The binder covers a largely helical surface of a DUF4404 family protein from Xanthomonadaceae, where leucine, methionine and aromatic side chains lie among charged ones.

Target sequence: MNATAALDRQALIDRLDELRNEGAISATEHAELLEHFDSMQRDLREEMARLEPEYSRRLRDDGQPAADHWLTEVAETLGRHYGEATRRLTQRLSAVTGVTH

The binder is a nanobody with three binding loops, CDR1 to CDR3, and it starts as: DVQLVESGGGLVQPGGSLRLSCAYSGSTFFIPTIDWYRQAPGKERELVAGIGLLFAGLADSTNYADSVKGRFTISRDSAKNTVYLQMNSLKPEDTAVYYCNARFSFLVVKKDYWGQGTQVTVSS

This is the structural model for those sequences.
Amino acid sequence: MNATAALDRQALIDRLDELRNEGAISATEHAELLEHFDSMQRDLREEMARLEPEYSRRLRDDGQPAADHWLTEVAETLGRHYGEATRRLTQRLSAVTGVTH
Amino acid sequence: DVQLVESGGGLVQPGGSLRLSCAYSGSTFFIPTIDWYRQAPGKERELVAGIGLLFAGLADSTNYADSVKGRFTISRDSAKNTVYLQMNSLKPEDTAVYYCNARFSFLVVKKDYWGQGTQVTVSS
Repeated sequence: MNATAALDRQALIDRLDELRNEGAISATEHAELLEHFDSMQRDLREEMARLEPEYSRRLRDDGQPAADHWLTEVAETLGRHYGEATRRLTQRLSAVTGVTH
Repeated sequence: DVQLVESGGGLVQPGGSLRLSCAYSGSTFFIPTIDWYRQAPGKERELVAGIGLLFAGLADSTNYADSVKGRFTISRDSAKNTVYLQMNSLKPEDTAVYYCNARFSFLVVKKDYWGQGTQVTVSS
């Protein structure tokens, strides 16, 4: 899957470099955000591998509209999960930055 | 499923301003961008502006068609699930139906979502 994932990683690196250069995040925070992204991508790869056989079964048994709907609902659930995890991390860093001094 | 609803169109004089809204529902985690397109009568639909939705908004990016750079600004309010297009210094050639677009991709499922459009008319 995912040329999109590879492009997202470079875009993230570029943005993290900007934030570091602006002093908005430390070197440690830069590393934490990138590791979070890489861990999330690893977890998504594993989830996709688990989901492919189930999608294939649903495609055979229930037809394409139903299989696609199921996969879309799963994607929405995963998206909420990883989105929340990412927001917690970024909010923690913002709060630390705002509290310093 | 993602639903997109545009609003904010209308009739405005040259030099005027409008702000379009694109309200979206559902998670955008697997939607890499939300884009504004426009289509004038008898013309092909063309990209106006796009916003990349990377990493819960930490790394949002923007891009613009040359014809609107410096006049239009795309932005996002994730708390309201809305993308905005601020259109300033409007010209008659900006007259079109404006559409919001999102492209979902996960495994083999790829879907384009379009709103119904909002009319912008720039006329004396």

All structures and binding effects here are predicted by a model, and none is an experimental result. Each variant changes the reference, meaning the best binder so far, and is compared with it. Numbering is sequential along each chain.

What do F29E and L58F do together? In CDR1, F29 lies against target M40, L44, G79 and Y82. In CDR2, L58 touches target T90 and hydrogen-bonds through its backbone to target R15.

Prediction: The effect is negative. The variant cannot be placed reliably, but a charged glutamate probably suits the greasy site of F29 poorly.

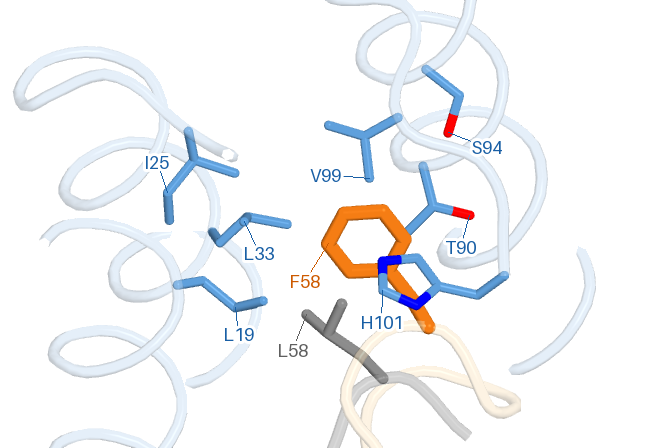
L58F near target L33 and T90, with the old side chain gray, the new one orange and target residues blue. Throughout, dashed lines are the polar contacts of just the one model drawn; the discussion ignores those that don't recur across predictions.

How does a variant with L58V, F106Y, L107V and K111Q fare? Beyond L58, the changes fall in CDR3: F106 contacts target M48, L51, L71 and A75, L107 meets target M48, E52 and L71, and K111 grazes target T72.

Prediction: The result is strongly negative, with no dependable structure. Shorter side chains and a hydroxyl in nonpolar surroundings may both contribute.

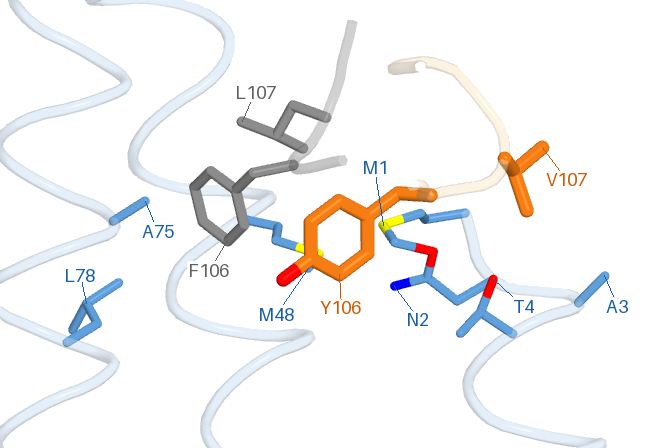
F106Y and L107V, overlaid on the earlier pose, near target M48, A75 and L78.

What if F29L and L107P replace the ring beside target Y82 and the leucine beside target M48?

Prediction: This pair has a negative effect. Its contacts are uncertain, though losing the aromatic face of F29 is a plausible cost.

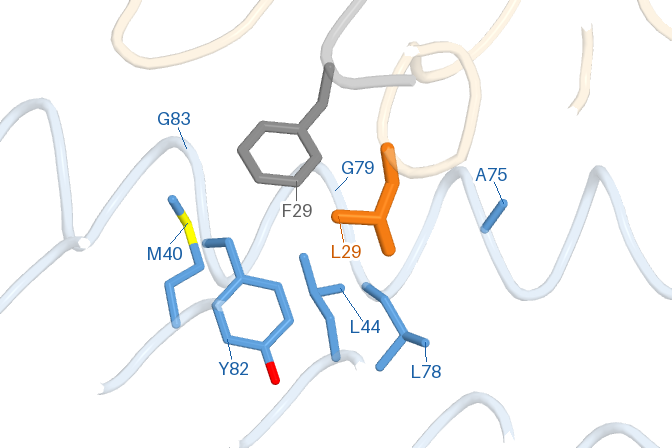
F29L among target M40, L44 and Y82.

Does pairing P32A with F106Y help? P32 in CDR1 has no stable target contact, while F106 rests against target L71 and its nonpolar neighbors.

Prediction: The effect is negative, and the binding geometry is unresolved. Burying the tyrosine hydroxyl may be costly, but neither change is tested alone.

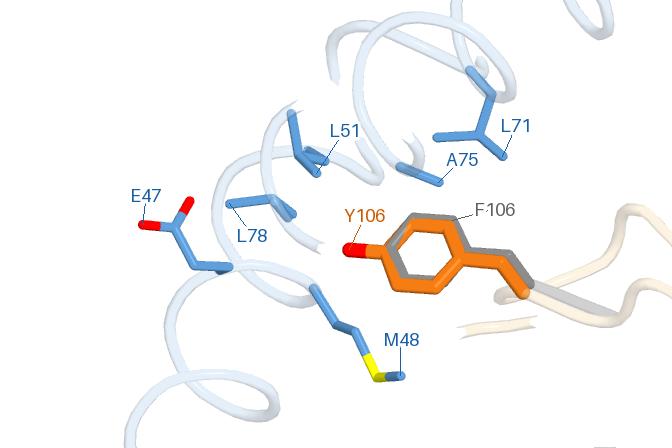
F106Y near target M48, L51 and L71.

What follows from S27F, L54N, L58I and L107N? S27 in CDR1 brushes target E76, G79 and R80, and L54 in CDR2 contacts target D8, A11 and L12. L58 sits by target T90, and L107 by target M48.

Prediction: A large negative effect follows. No trustworthy pose emerges, but trading two leucines for polar asparagines could weaken hydrophobic contact.

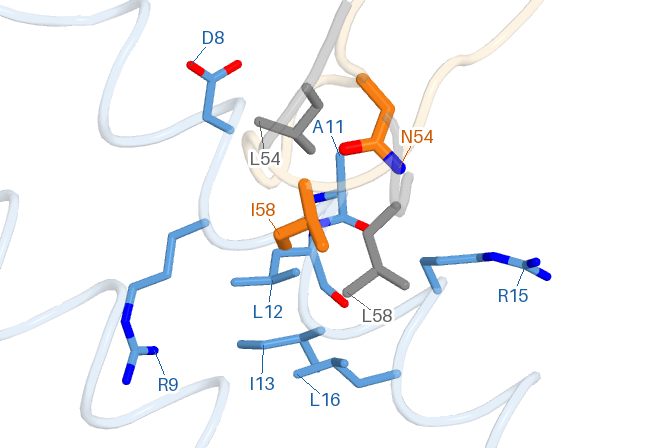
L58I and L54N, overlaid on the earlier pose, near target A11, L12 and R15.

How do F30W, P32T, F55L and V108P combine? F30 in CDR1 touches target L44, A75, L78 and G79, and P32 has no steady partner. F55 in CDR2 meets target L12, H36, F37, M40 and T86, while V108 in CDR3 meets target Y55.

Prediction: The effect is positive, and this variant becomes the reference. W30 contacts target L44, A75, G79 and Y82 and hydrogen-bonds to the A75 backbone. T32 grazes target A5, L55 keeps target L12 and F37, and P108 reaches target M1, Y55 and L71. Tryptophan offers an NH donor that phenylalanine lacks, which may help, although the four changes share the credit.

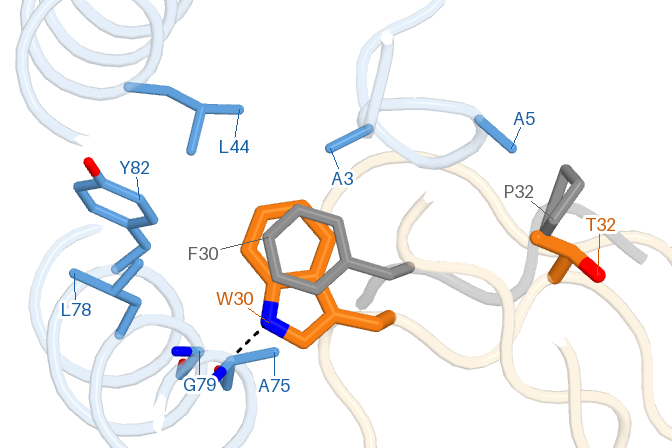
F30W and P32T with target A5, L44, A75 and Y82.

What happens with W30A and K111V? W30 bonds to the backbone of target A75, and K111 now leans on target T72.

Prediction: The outcome is strongly negative, leaving the placement uncertain. Alanine can neither fill the space of tryptophan nor supply its hydrogen bond, a likely cause.

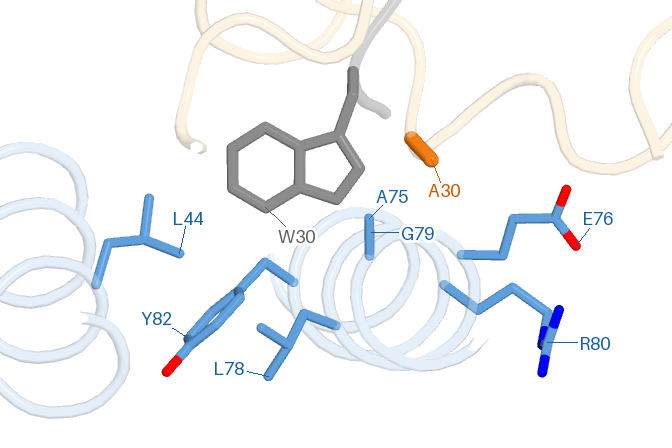
W30A beside target L44, A75 and Y82.

What about I34M with L107P? I34 in CDR1 makes no lasting target contact, and L107 now touches target N2.

Prediction: The effect is positive, so both changes enter the reference. P107 touches target A3, and M34 stays off the interface. Binder S27 gains a backbone hydrogen bond to target E76, while binder D1 loses both its bond and its like-charge proximity to that glutamate. Proline may steady the loop, or methionine may adjust the nanobody's internal packing.

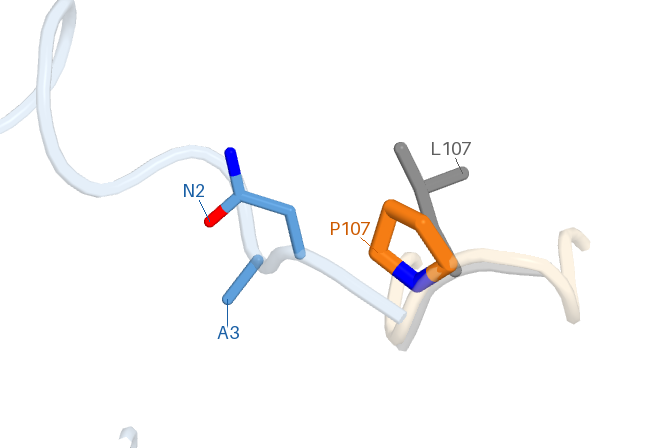
L107P beside target N2 and A3.

Do L54F, F104K and Y113Q improve the fit? L54 contacts target A11. In CDR3, F104 rests on target T72, which Y113 only skims.

Prediction: Their effect is sharply negative. The binder shifts, F54 only brushes target A11 and L12, and K104 and Q113 find no steady partners. W30 also loses target Y82. Removing the CDR3 rings or enlarging position 54 may unseat the loops.

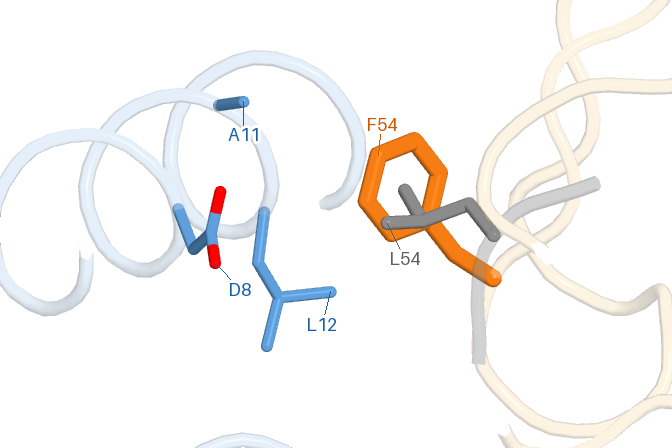
L54F near target D8, A11 and L12.

Where do G26H, L54W and F104H lead? G26 in CDR1 lightly touches target E76, while L54 and F104 meet target A11 and T72, respectively.

Prediction: They have a strongly negative effect. In a displaced pose, H26 has no stable contact, W54 meets target L12, and H104 grazes target E76, whose bond to binder S27 disappears. Again, bulk at 54 or polarity at 104 could be responsible.

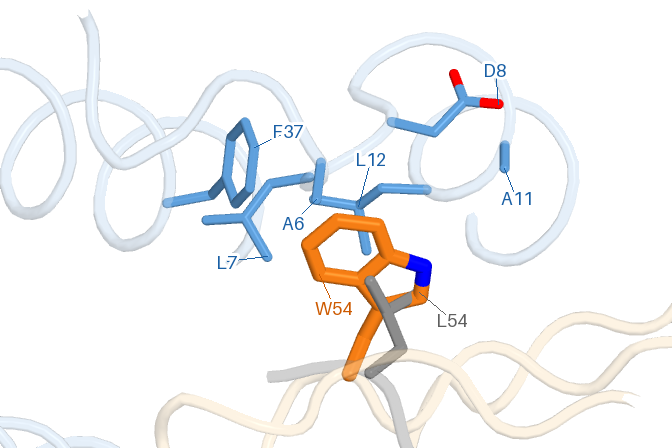
L54W near target A11, L12 and F37.

What comes of L58H, F106V, V109F and K111R? L58 skims target L12, L16 and T90, and F106 contacts target L44, L71, A75 and L78. Further along CDR3, V109 meets target D68 and L71, and K111 hydrogen-bonds to target T72.

Prediction: The effect is markedly negative, and new contacts cannot be assigned. Shrinking 106 while enlarging 109 may spoil the fit around target L71.

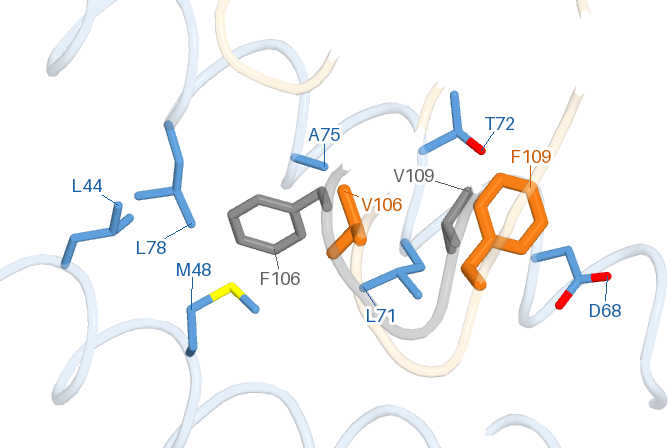
F106V and V109F around target D68, L71 and A75.

Do the small substitutions G26A and S27G matter? G26 grazes target E76, while S27 bonds to that residue through its backbone and touches target R80.

Prediction: Their effect is negative. Neither new residue holds a target contact, although L58 gains target L33 and T90. Moving the flexible glycine may disfavor the loop shape that supports the hydrogen bond.

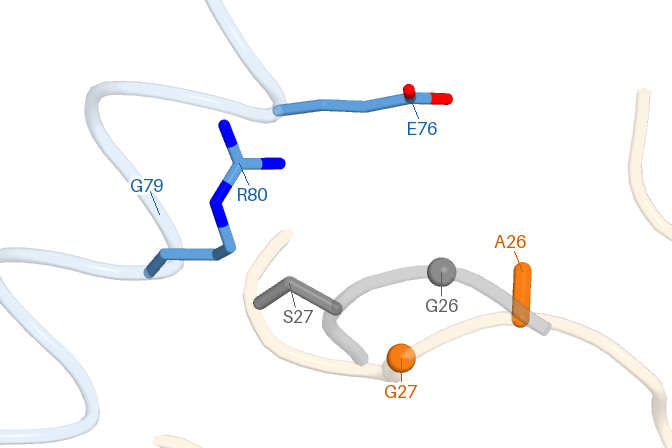
S27G and G26A near target E76, G79 and R80.

How does the binder respond to S27Q and F29K? S27 engages target E76 and R80, and F29 covers target M40, G79, Y82 and G83.

Prediction: The response is strongly negative. The pose moves, Q27 hydrogen-bonds to target E73, and K29 lies against target E76, G79 and R80. The new bond apparently cannot offset the lost contact with target M40 and Y82.

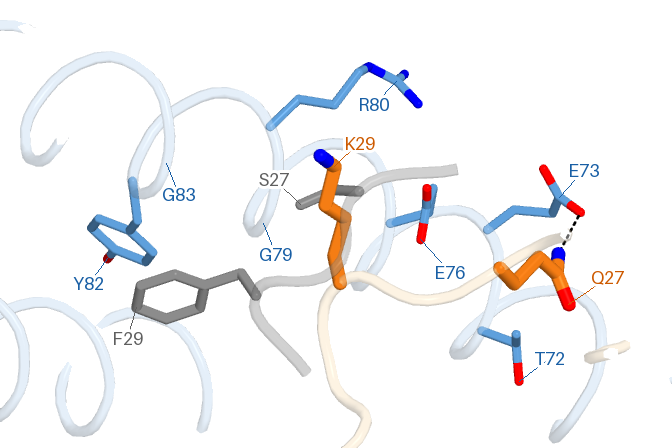
F29K and S27Q with target E73, E76 and Y82.

What is the effect of T33S in CDR1 with L53F and L54H in CDR2? Of the old residues, only L54 has a steady partner, target A11.

Prediction: It is positive, making this variant the reference. None of the new residues contacts the target consistently, but L55 gains target A11 and R15, and A56 gains target F37, while P108 loses target L71. The benefit may be indirect, through a reshaped CDR2, and the contacts do not single out one change.

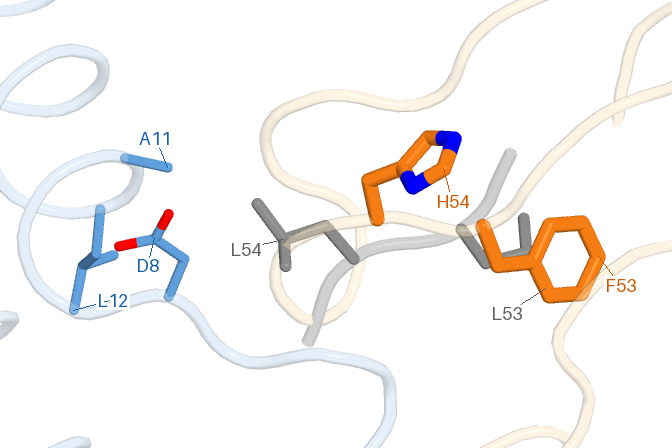
L54H and L53F near target D8, A11 and L12.

Is G26K with F106L a useful exchange? G26 brushes target E76, and F106 contacts target A3, L44, L71 and A75.

Prediction: The effect is heavily negative. K26 forms a salt bridge with target E73, but the binder shifts, L106 touches only target M48 and L71, and W30 loses target Y82. An added charge pair probably cannot replace the broad hydrophobic contact of the ring.

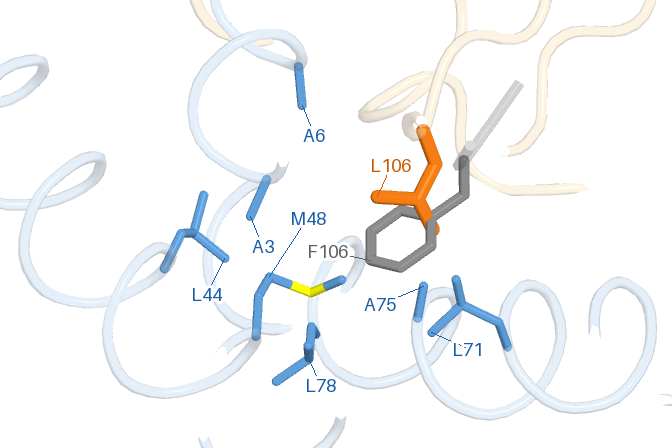
F106L among target L44, M48, L71 and A75.

What do F29L and L58Y bring? F29 covers target M40, G79, Y82 and G83, while L58 touches target F37 and bonds through its backbone to target R15.

Prediction: They bring a large negative effect. In the altered pose, L29 retains only target M40 and G79, and Y58 meets target L33 and T90 without the bond to target R15. Leucine may be too small at 29, and tyrosine may displace CDR2.

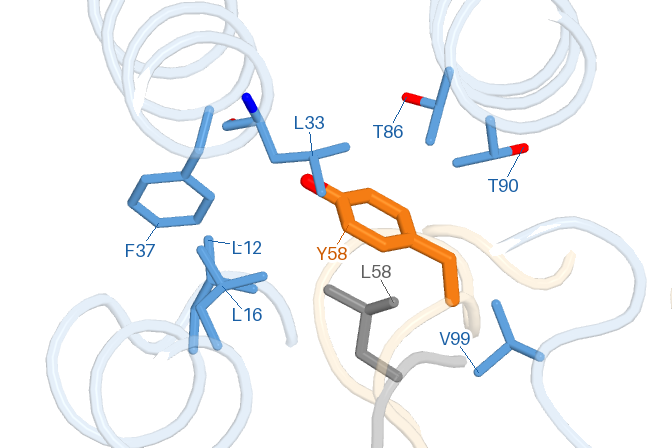
L58Y near target L33, F37 and T90.

The best design carries F30W, P32T, T33S, I34M, L53F, L54H, F55L, L107P and V108P. It is predicted to be far better than the start, with a confidently modelled interface.

Final sequence: DVQLVESGGGLVQPGGSLRLSCAYSGSTFWITSMDWYRQAPGKERELVAGIGFHLAGLADSTNYADSVKGRFTISRDSAKNTVYLQMNSLKPEDTAVYYCNARFSFPPVKKDYWGQGTQVTVSS

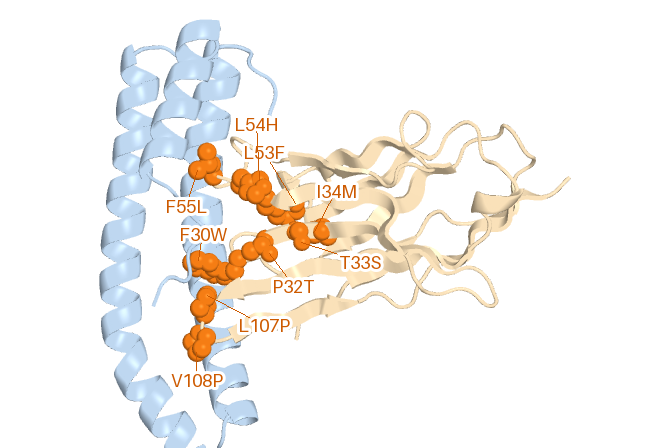
The final complex, with the target pale blue, the binder pale orange and side chains that differ from the start as orange spheres.

The predictions favor aromatic side chains against the target's helices: F29 on target M40 and Y82, W30 bonded to the backbone of target A75, F104 on target T72, and F106 on target L44 and L71. Around these, they favor S27 beside target E76, leucines at 55 and 58 near target R15, and P107, P108 and V109 in CDR3.

They disfavor variants that shrink those rings or give them charge or a hydroxyl, even when polar bonds appear elsewhere, as well as variants with phenylalanine or tryptophan at 54 or a replacement for L58. Because every variant combines changes, each preference at a single position remains an inference.